# Mutating a minibinder against a thioredoxin domain-containing protein

The target was a thioredoxin domain-containing protein, or possibly one domain of it.

Target sequence: MKPTEKAPNLSLPLVNDTEWELYSQNPEHFTLLVFYRGLHCPVCKKQLEELSSKLEDFKNEGVNVVAISMDTEKRAKLSQEKWDTGNLPIAYGLSEEDAKTWGLYFSKAISDSEPELFSEPGLFLIKNDHSLYFSSIQTMPFARPKVEDLIKAFQFIKDKDYPARGKA

Starting binder sequence: GGLVDRIARNMDPMAREYGGMMNAAELREQVILWFELNGRSPRRNRRLVMRVHRILLRRVEARRA

Folding the sequences together gives this model.
Amino acid sequence: MKPTEKAPNLSLPLVNDTEWELYSQNPEHFTLLVFYRGLHCPVCKKQLEELSSKLEDFKNEGVNVVAISMDTEKRAKLSQEKWDTGNLPIAYGLSEEDAKTWGLYFSKAISDSEPELFSEPGLFLIKNDHSLYFSSIQTMPFARPKVEDLIKAFQFIKDKDYPARGKA
Amino acid sequence: GGLVDRIARNMDPMAREYGGMMNAAELREQVILWFELNGRSPRRNRRLVMRVHRILLRRVEARRA
Repeated sequence: MKPTEKAPNLSLPLVNDTEWELYSQNPEHFTLLVFYRGLHCPVCKKQLEELSSKLEDFKNEGVNVVAISMDTEKRAKLSQEKWDTGNLPIAYGLSEEDAKTWGLYFSKAISDSEPELFSEPGLFLIKNDHSLYFSSIQTMPFARPKVEDLIKAFQFIKDKDYPARGKA
Repeated sequence: GGLVDRIARNMDPMAREYGGMMNAAELREQVILWFELNGRSPRRNRRLVMRVHRILLRRVEARRA
């Protein structure tokens, strides 16, 4: 999907035993979907802990955040137990079909700690009208956008009324 | 030993991938996670956890040199 196009809806359970739905979100400006690899990934642990520590900064910029993986309920709840993720919403059970629809890459397990199949990282910023504003998609655990850079970008976008790019 | 070596070999891809980004304690957390995910109590297997951690830590350190 390209910027300005309508993103597909997505409904998933959260580790706090509630349901999350993209089209039901009513952020001031954006919903940030943070697709991550799962419990097995220590780089994901660091990313989600950093997101959690900056959750108020995202809120101040009008951005609701959710972290999403293909992990099972058990593995996602282990992440909540082991990781310092605070109030960061953690969704689990992303289907292979939905991960493909969002354009994510997949990897197969290379050790017994990994699930047989899981999606690689992706970031999507979605407007209240459900259109895509921004995406960043990786094939590997490294080289993800830094949280501080995202916050600075949101400030600029708001302050300048910066339009969605990358449509051509 | 057989079991320790088999676990260390299974985990070596993870150590190659992430080892340069983890300190010794973080690497130990990954060993503990392996035991939990494979139906083995880390608490009842503290010596095995320690042995696997030492092997992986030595491998990670050798790769930095």

All structures and outcomes here came from computational prediction, and no affinity was measured.

## Y18S/L37Q

Y18S/L37Q ranked far worse than the starting sequence, and no reliable binding pose emerged. Tyr18, in the binder's first helix, had hydrogen-bonded to target Arg37 and lain against Cys41, Pro42, Val43 and Pro141. Leu37, in its second helix, had rested on target Leu39, Arg75 and Ser113. Both mutations replaced nonpolar surface with polar groups, so either could have been responsible.

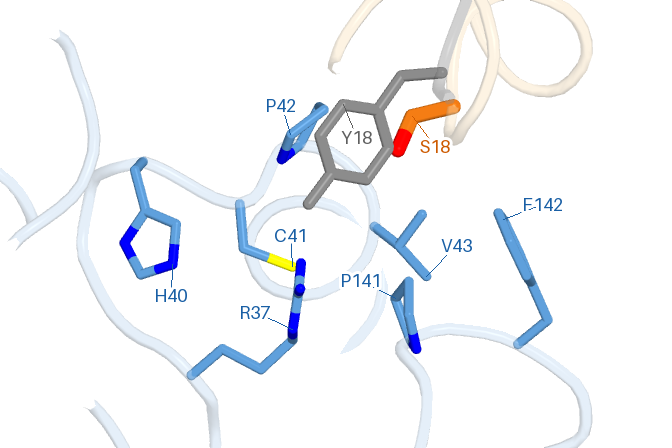
Y18S near target Arg37, Pro42 and Pro141, with the old side chain gray, the new one orange and target residues blue. These views use one predicted model apiece and draw its polar contacts as dashes; the text counts only contacts that most of the models share.

## N10D

Computed binding went down with N10D. In the first helix, binder Asn10 had touched target Ser111 and hydrogen-bonded to Asp112, including its backbone. Aspartate kept the backbone bond and added one to Ser111, but placed a negative charge beside Asp112. That repulsion, along with the loss of the amide's hydrogen-bond donor, probably outweighed the gain.

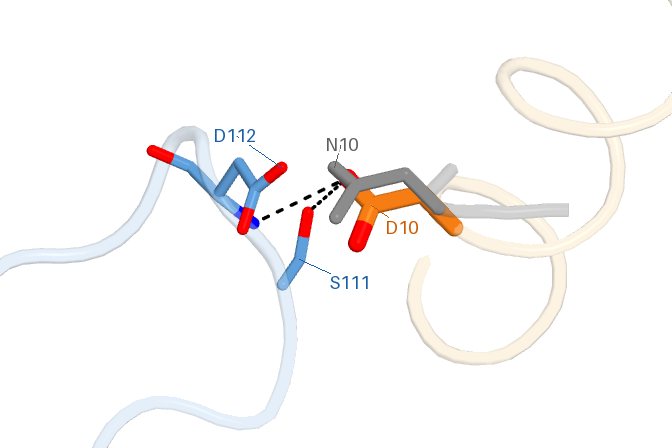
N10D beside target Ser111 and Asp112.

## Q30M

Q30M outperformed the starting design in silico and became the parent sequence. Binder Gln30, in the second helix, had leaned on target Pro42, whereas methionine made no lasting target contact. The gains appeared in the first helix, where Asn10 formed hydrogen bonds to target Ser111 and Met14 reached target His40. The benefit may therefore have been indirect, through a change in how the helices sat.

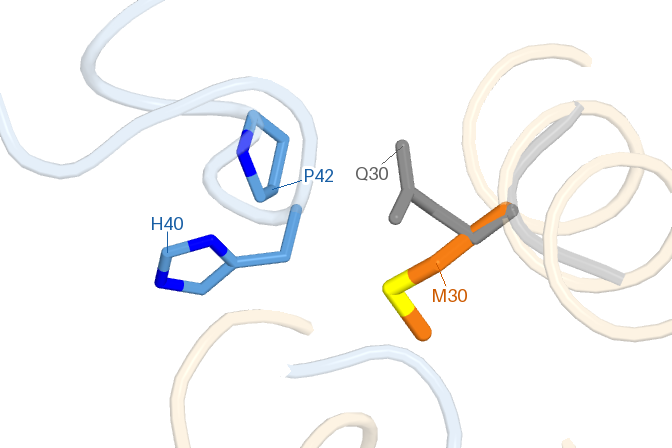
Q30M with target His40 and Pro42.

## N10S/E36D

The N10S/E36D mutant ranked far below the parent sequence. Binder Ser10 retained a hydrogen bond to target Asp112 but lost asparagine's links to Ser111 and the Asp112 backbone. Binder Met14 also left target His40, Ser111 and Ser113. In the second helix, Asp36 preserved the salt bridge that Glu36 had made with target Lys82. These contacts pointed toward serine being too short, although neither mutation was tested alone.

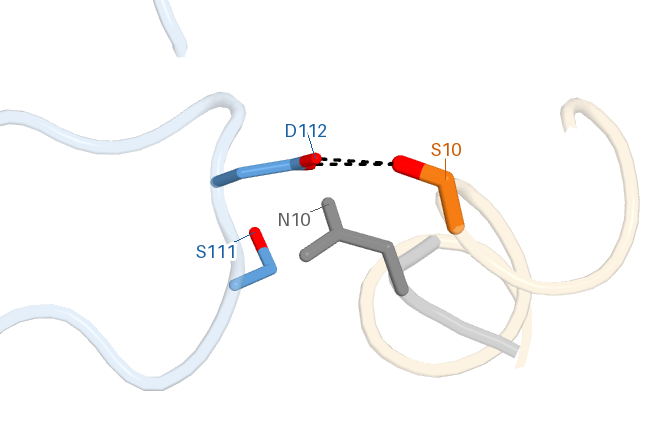
N10S next to target Ser111 and Asp112.

## W34D

W34D underperformed in silico. The binder's Trp34, in the second helix, had lain against target Asp112. Aspartate instead touched and hydrogen-bonded to Ser113, while binder Met14 lost its contact with that serine. A small acid was probably a poor substitute for a broad ring beside an already acidic loop.

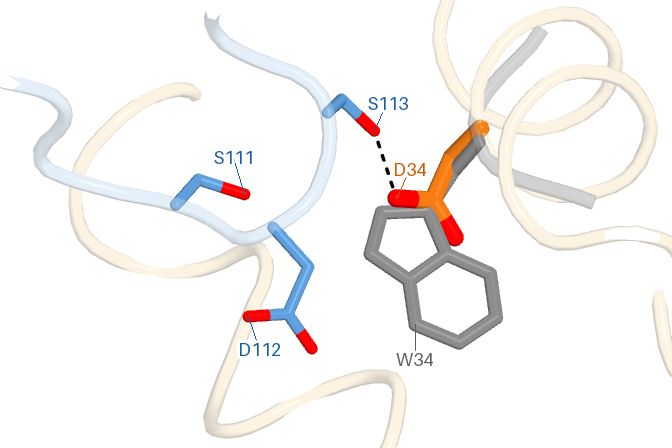
W34D by target Ser111, Asp112 and Ser113.

## L33I/L37E

With L33I/L37E, computed binding fell sharply. Binder Ile33 still touched target Leu39, as leucine had. Glu37 formed a salt bridge with target Arg75 but gave up Leu39 and Ser113, and the first helix lost its Asn10 bonds to Ser111 and its Met14 contact with His40. The charge pair may not have repaid the lost nonpolar packing, though isoleucine's branched shape could also have contributed.

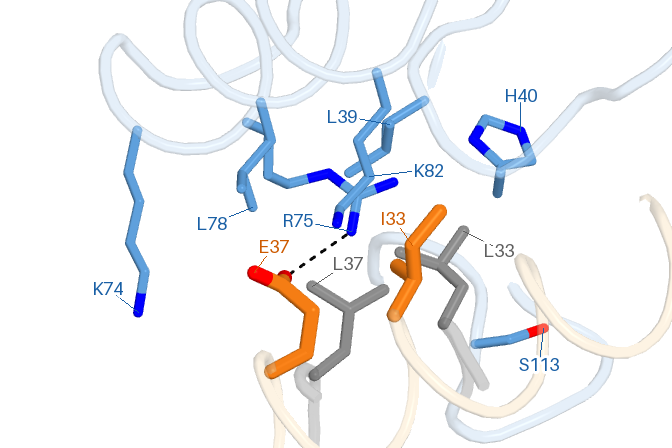
L33I/L37E among target Leu39, Arg75, Lys82 and Ser113.

## G2S/G20W

G2S/G20W ranked better and was carried forward, with Q30M, as the new parent sequence. Binder position 2 had no sustained target contact as either glycine or serine. In the loop between the helices, Gly20 had also made none, but Trp20 settled against target Phe142. Binder Leu37 regained contact with target Arg75 as well. Aromatic packing on the phenylalanine was the likelier explanation, but the two mutations were never separated.

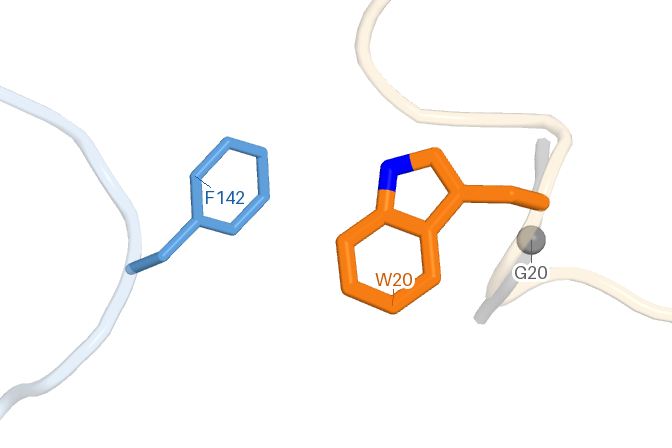
G20W alongside target Phe142.

## M30Q

The reversion M30Q ranked worse than the parent sequence. Binder Gln30 returned to target Pro42, while Asn10 lost its hydrogen bonds to target Ser111 and Met14 left His40. This mirrored the forward mutation and supported an indirect role for methionine. An extra contact at the mutated position did not guarantee a better interface overall.

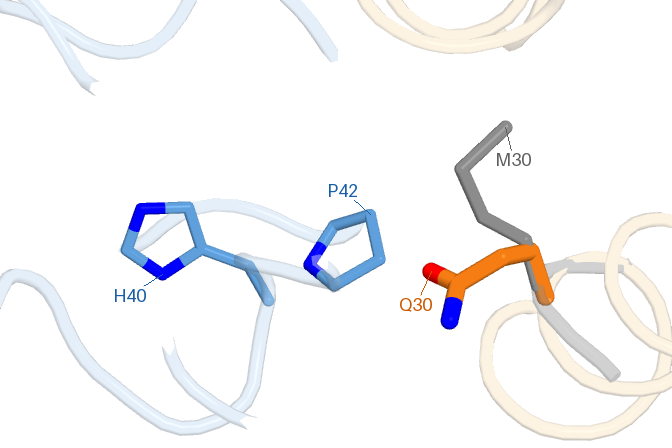
M30Q near target His40 and Pro42.

## M11Q

M11Q left computed binding essentially unchanged and was not kept. Met11, in the binder's first helix, had only grazed target Ser111, and glutamine hydrogen-bonded to Ser113. Binder Trp34 gained a hydrogen bond to target Asp112, but Asn10 lost its bonds to Ser111 and Met14 left Glu114. Gains and losses along this target loop apparently cancelled.

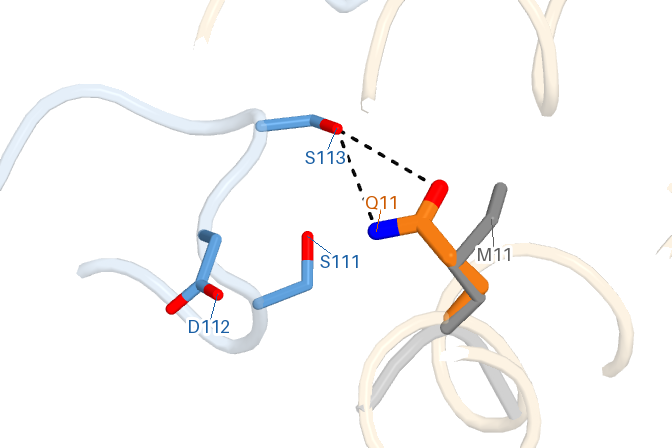
M11Q beside target Ser111, Asp112 and Ser113.

## L37R

L37R ranked far worse, and the complex could not be modelled with confidence. Binder Leu37 had fitted against target Leu39, Ser113 and Arg75, and arginine would have brought a long, positively charged side chain next to the last of these. Repulsion could not explain the earlier glutamine and glutamate mutants, however. Loss of a compact hydrophobic fit was a reason consistent with all three.

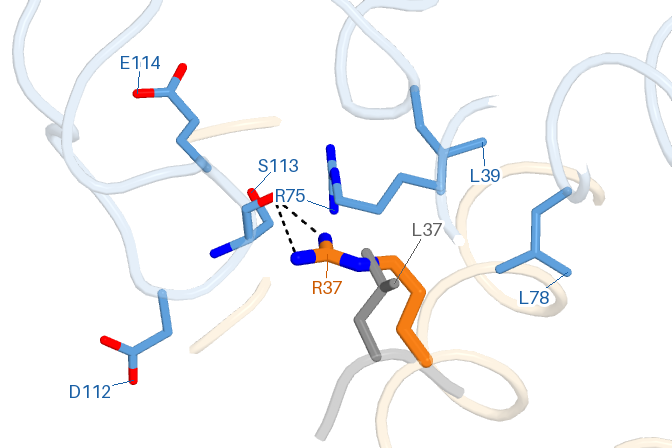
L37R with target Leu39, Arg75 and Ser113.

## N10D on the G2S/G20W/Q30M background

In this background, N10D lowered computed binding steeply. Binder Asp10 held on to the backbone of target Asp112, but again faced its negative side chain and now lacked asparagine's bonds to Ser111. Binder Met14 also came away from target His40, Ser111 and Ser113. The penalty may have been larger this time because the parent sequence had more contacts here to lose.

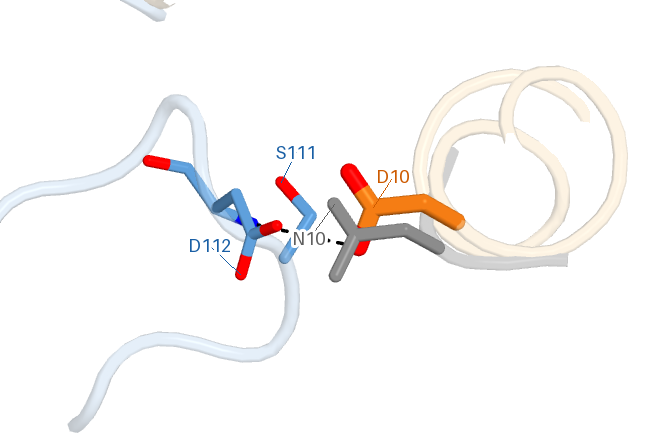
N10D against target Ser111 and Asp112.

## E17D/L37M

E17D/L37M underperformed by a wide margin in silico and yielded no dependable pose. Glu17, in the binder's first helix, had touched target Phe142 while lying near the like-charged Glu114. Aspartate kept that charge on a shorter arm. Methionine kept binder position 37 hydrophobic but lacked the branched shape that leucine had presented to target Leu39. Shape might thus matter there, though the paired mutation left the cause uncertain.

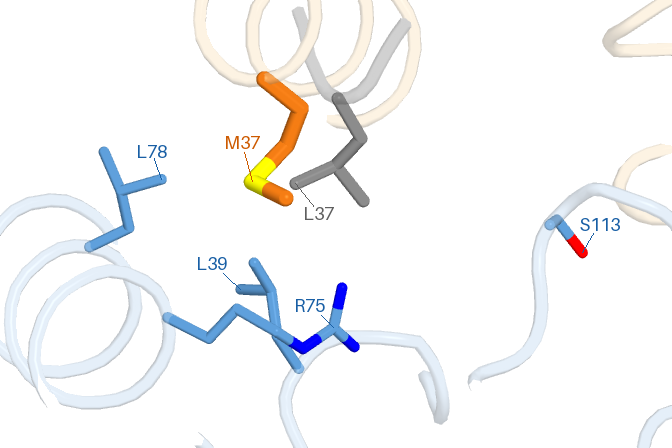
L37M near target Leu39, Arg75 and Ser113.

## E17Q/E29A

The E17Q/E29A mutant ranked level with the parent sequence, which was retained. Binder Gln17 stayed on target Phe142 and removed the like-charge pairing with Glu114. In the second helix, Ala29 gave up glutamate's marginal contact with target Lys45. Neither acid seemed essential, although opposing effects could have masked each other.

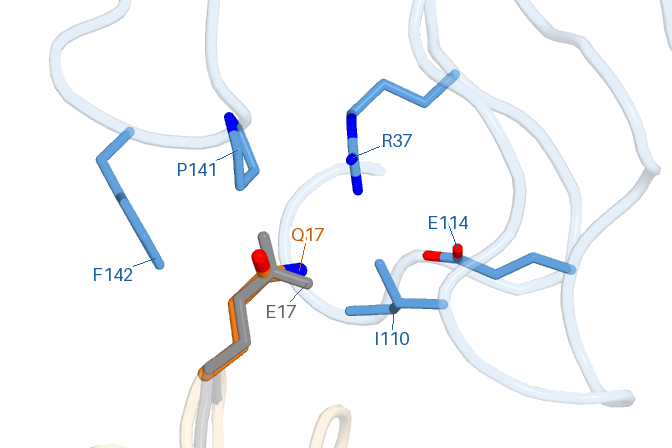
E17Q with target Arg37, Glu114 and Phe142.

## R6Y

R6Y made no appreciable difference to the ranking and was set aside. Arg6, early in the binder's first helix, had no persistent target contact. Tyrosine reached target Asp112 with a hydrogen bond, while binder Met14 lost contact with Glu114. A bond at the rim of the interface competes with water, which may explain why it added so little.

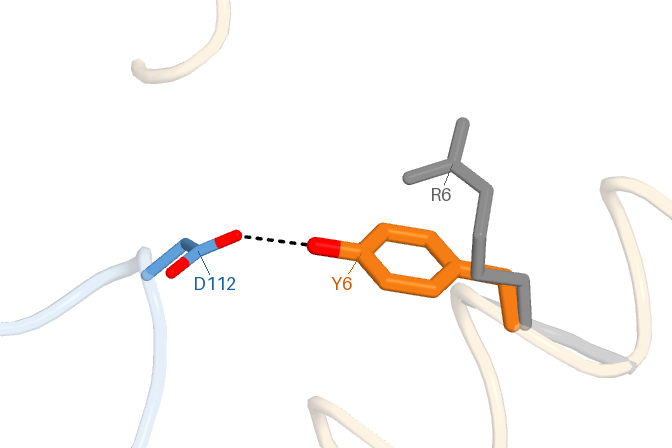
R6Y near target Asp112.

## N10R/L33N

Computed binding dropped heavily for N10R/L33N. Binder Arg10 formed a salt bridge with target Asp112, but asparagine's hydrogen bonds to Ser111 and the Asp112 backbone disappeared. Binder Pro13 left target Ile110, and Met14 left His40 and Ser111. Binder Asn33 still touched target Leu39 but lost leucine's contact with Lys82. Either mutation could have mattered, but the results at position 10 together suggested that asparagine's size and bonding geometry counted for more than complementary charge.

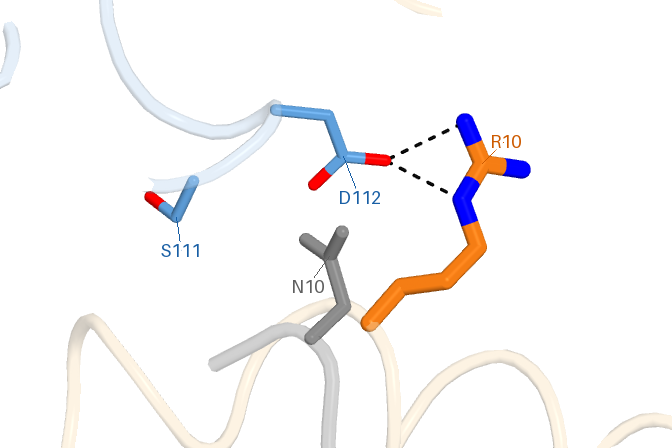
N10R beside target Ser111 and Asp112.

## M14F/E36N

M14F/E36N ranked much worse than the parent sequence. Binder Met14 had nestled among target His40, Ser111, Ser113 and Glu114, whereas phenylalanine touched Pro42 instead, and Asn10 lost its bonds to target Ser111. Binder Asn36 only brushed target Lys82, without glutamate's salt bridge. A rigid ring may have fitted poorly where a flexible chain had lain, but its effect could not be separated from the lost charge.

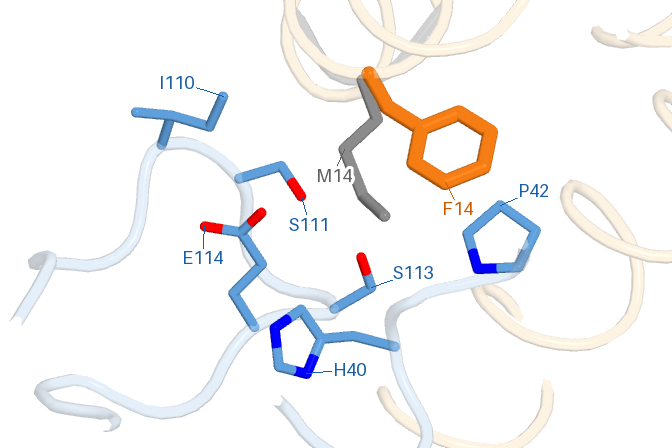
M14F among target His40, Pro42, Ser111, Ser113 and Glu114.

## The resulting design

The best design overall carried G2S/G20W/Q30M. It ranked far better than the starting sequence, and its interface was predicted with confidence.

Final binder sequence: GSLVDRIARNMDPMAREYGWMMNAAELREMVILWFELNGRSPRRNRRLVMRVHRILLRRVEARRA

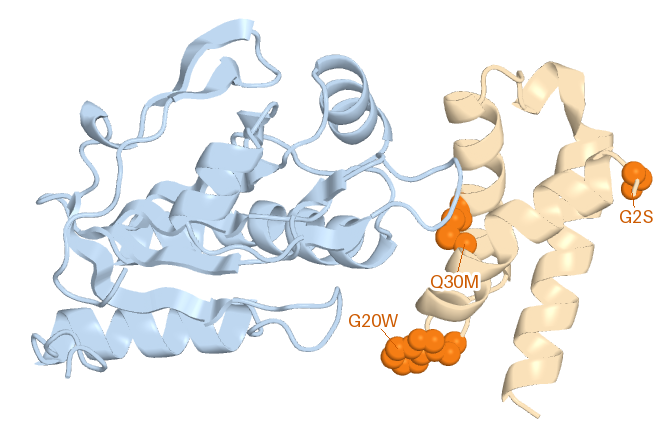
The whole final complex, with the target pale blue, the binder pale orange and side chains that differ from the start as orange spheres.

## What the predictions favored against this target

Along the target loop from Ile110 to Glu114, the predictions favored a small neutral amide at binder position 10, able to hydrogen-bond with Ser111 and Asp112. Pro13, a flexible Met14 and a bulky Trp34 packed around it. Aspartate at position 10 or 34 lowered computed binding.

On the nonpolar surface formed by target Pro42, Val43, Pro141 and Phe142, the preferred design placed aromatic and hydrophobic side chains: Tyr18, Trp20, Met21 and Met22. Tyr18 also hydrogen-bonded to target Arg37. None of these was tested alone.

At target Leu39, the predictions favored leucine at binder position 37, with Leu33 alongside. Every mutant that replaced Leu37 ranked far worse, though only arginine was tried in isolation. Methionine outranked glutamine at binder position 30, apparently indirectly. Binder Glu26 and Glu36 supplied acids for target Lys46 and Lys82, while positions 6, 11, 17 and 29 tolerated some change.

Above all, the predictions argued against trading close packing or the Asn10 hydrogen bonds for a new charge or an isolated polar contact.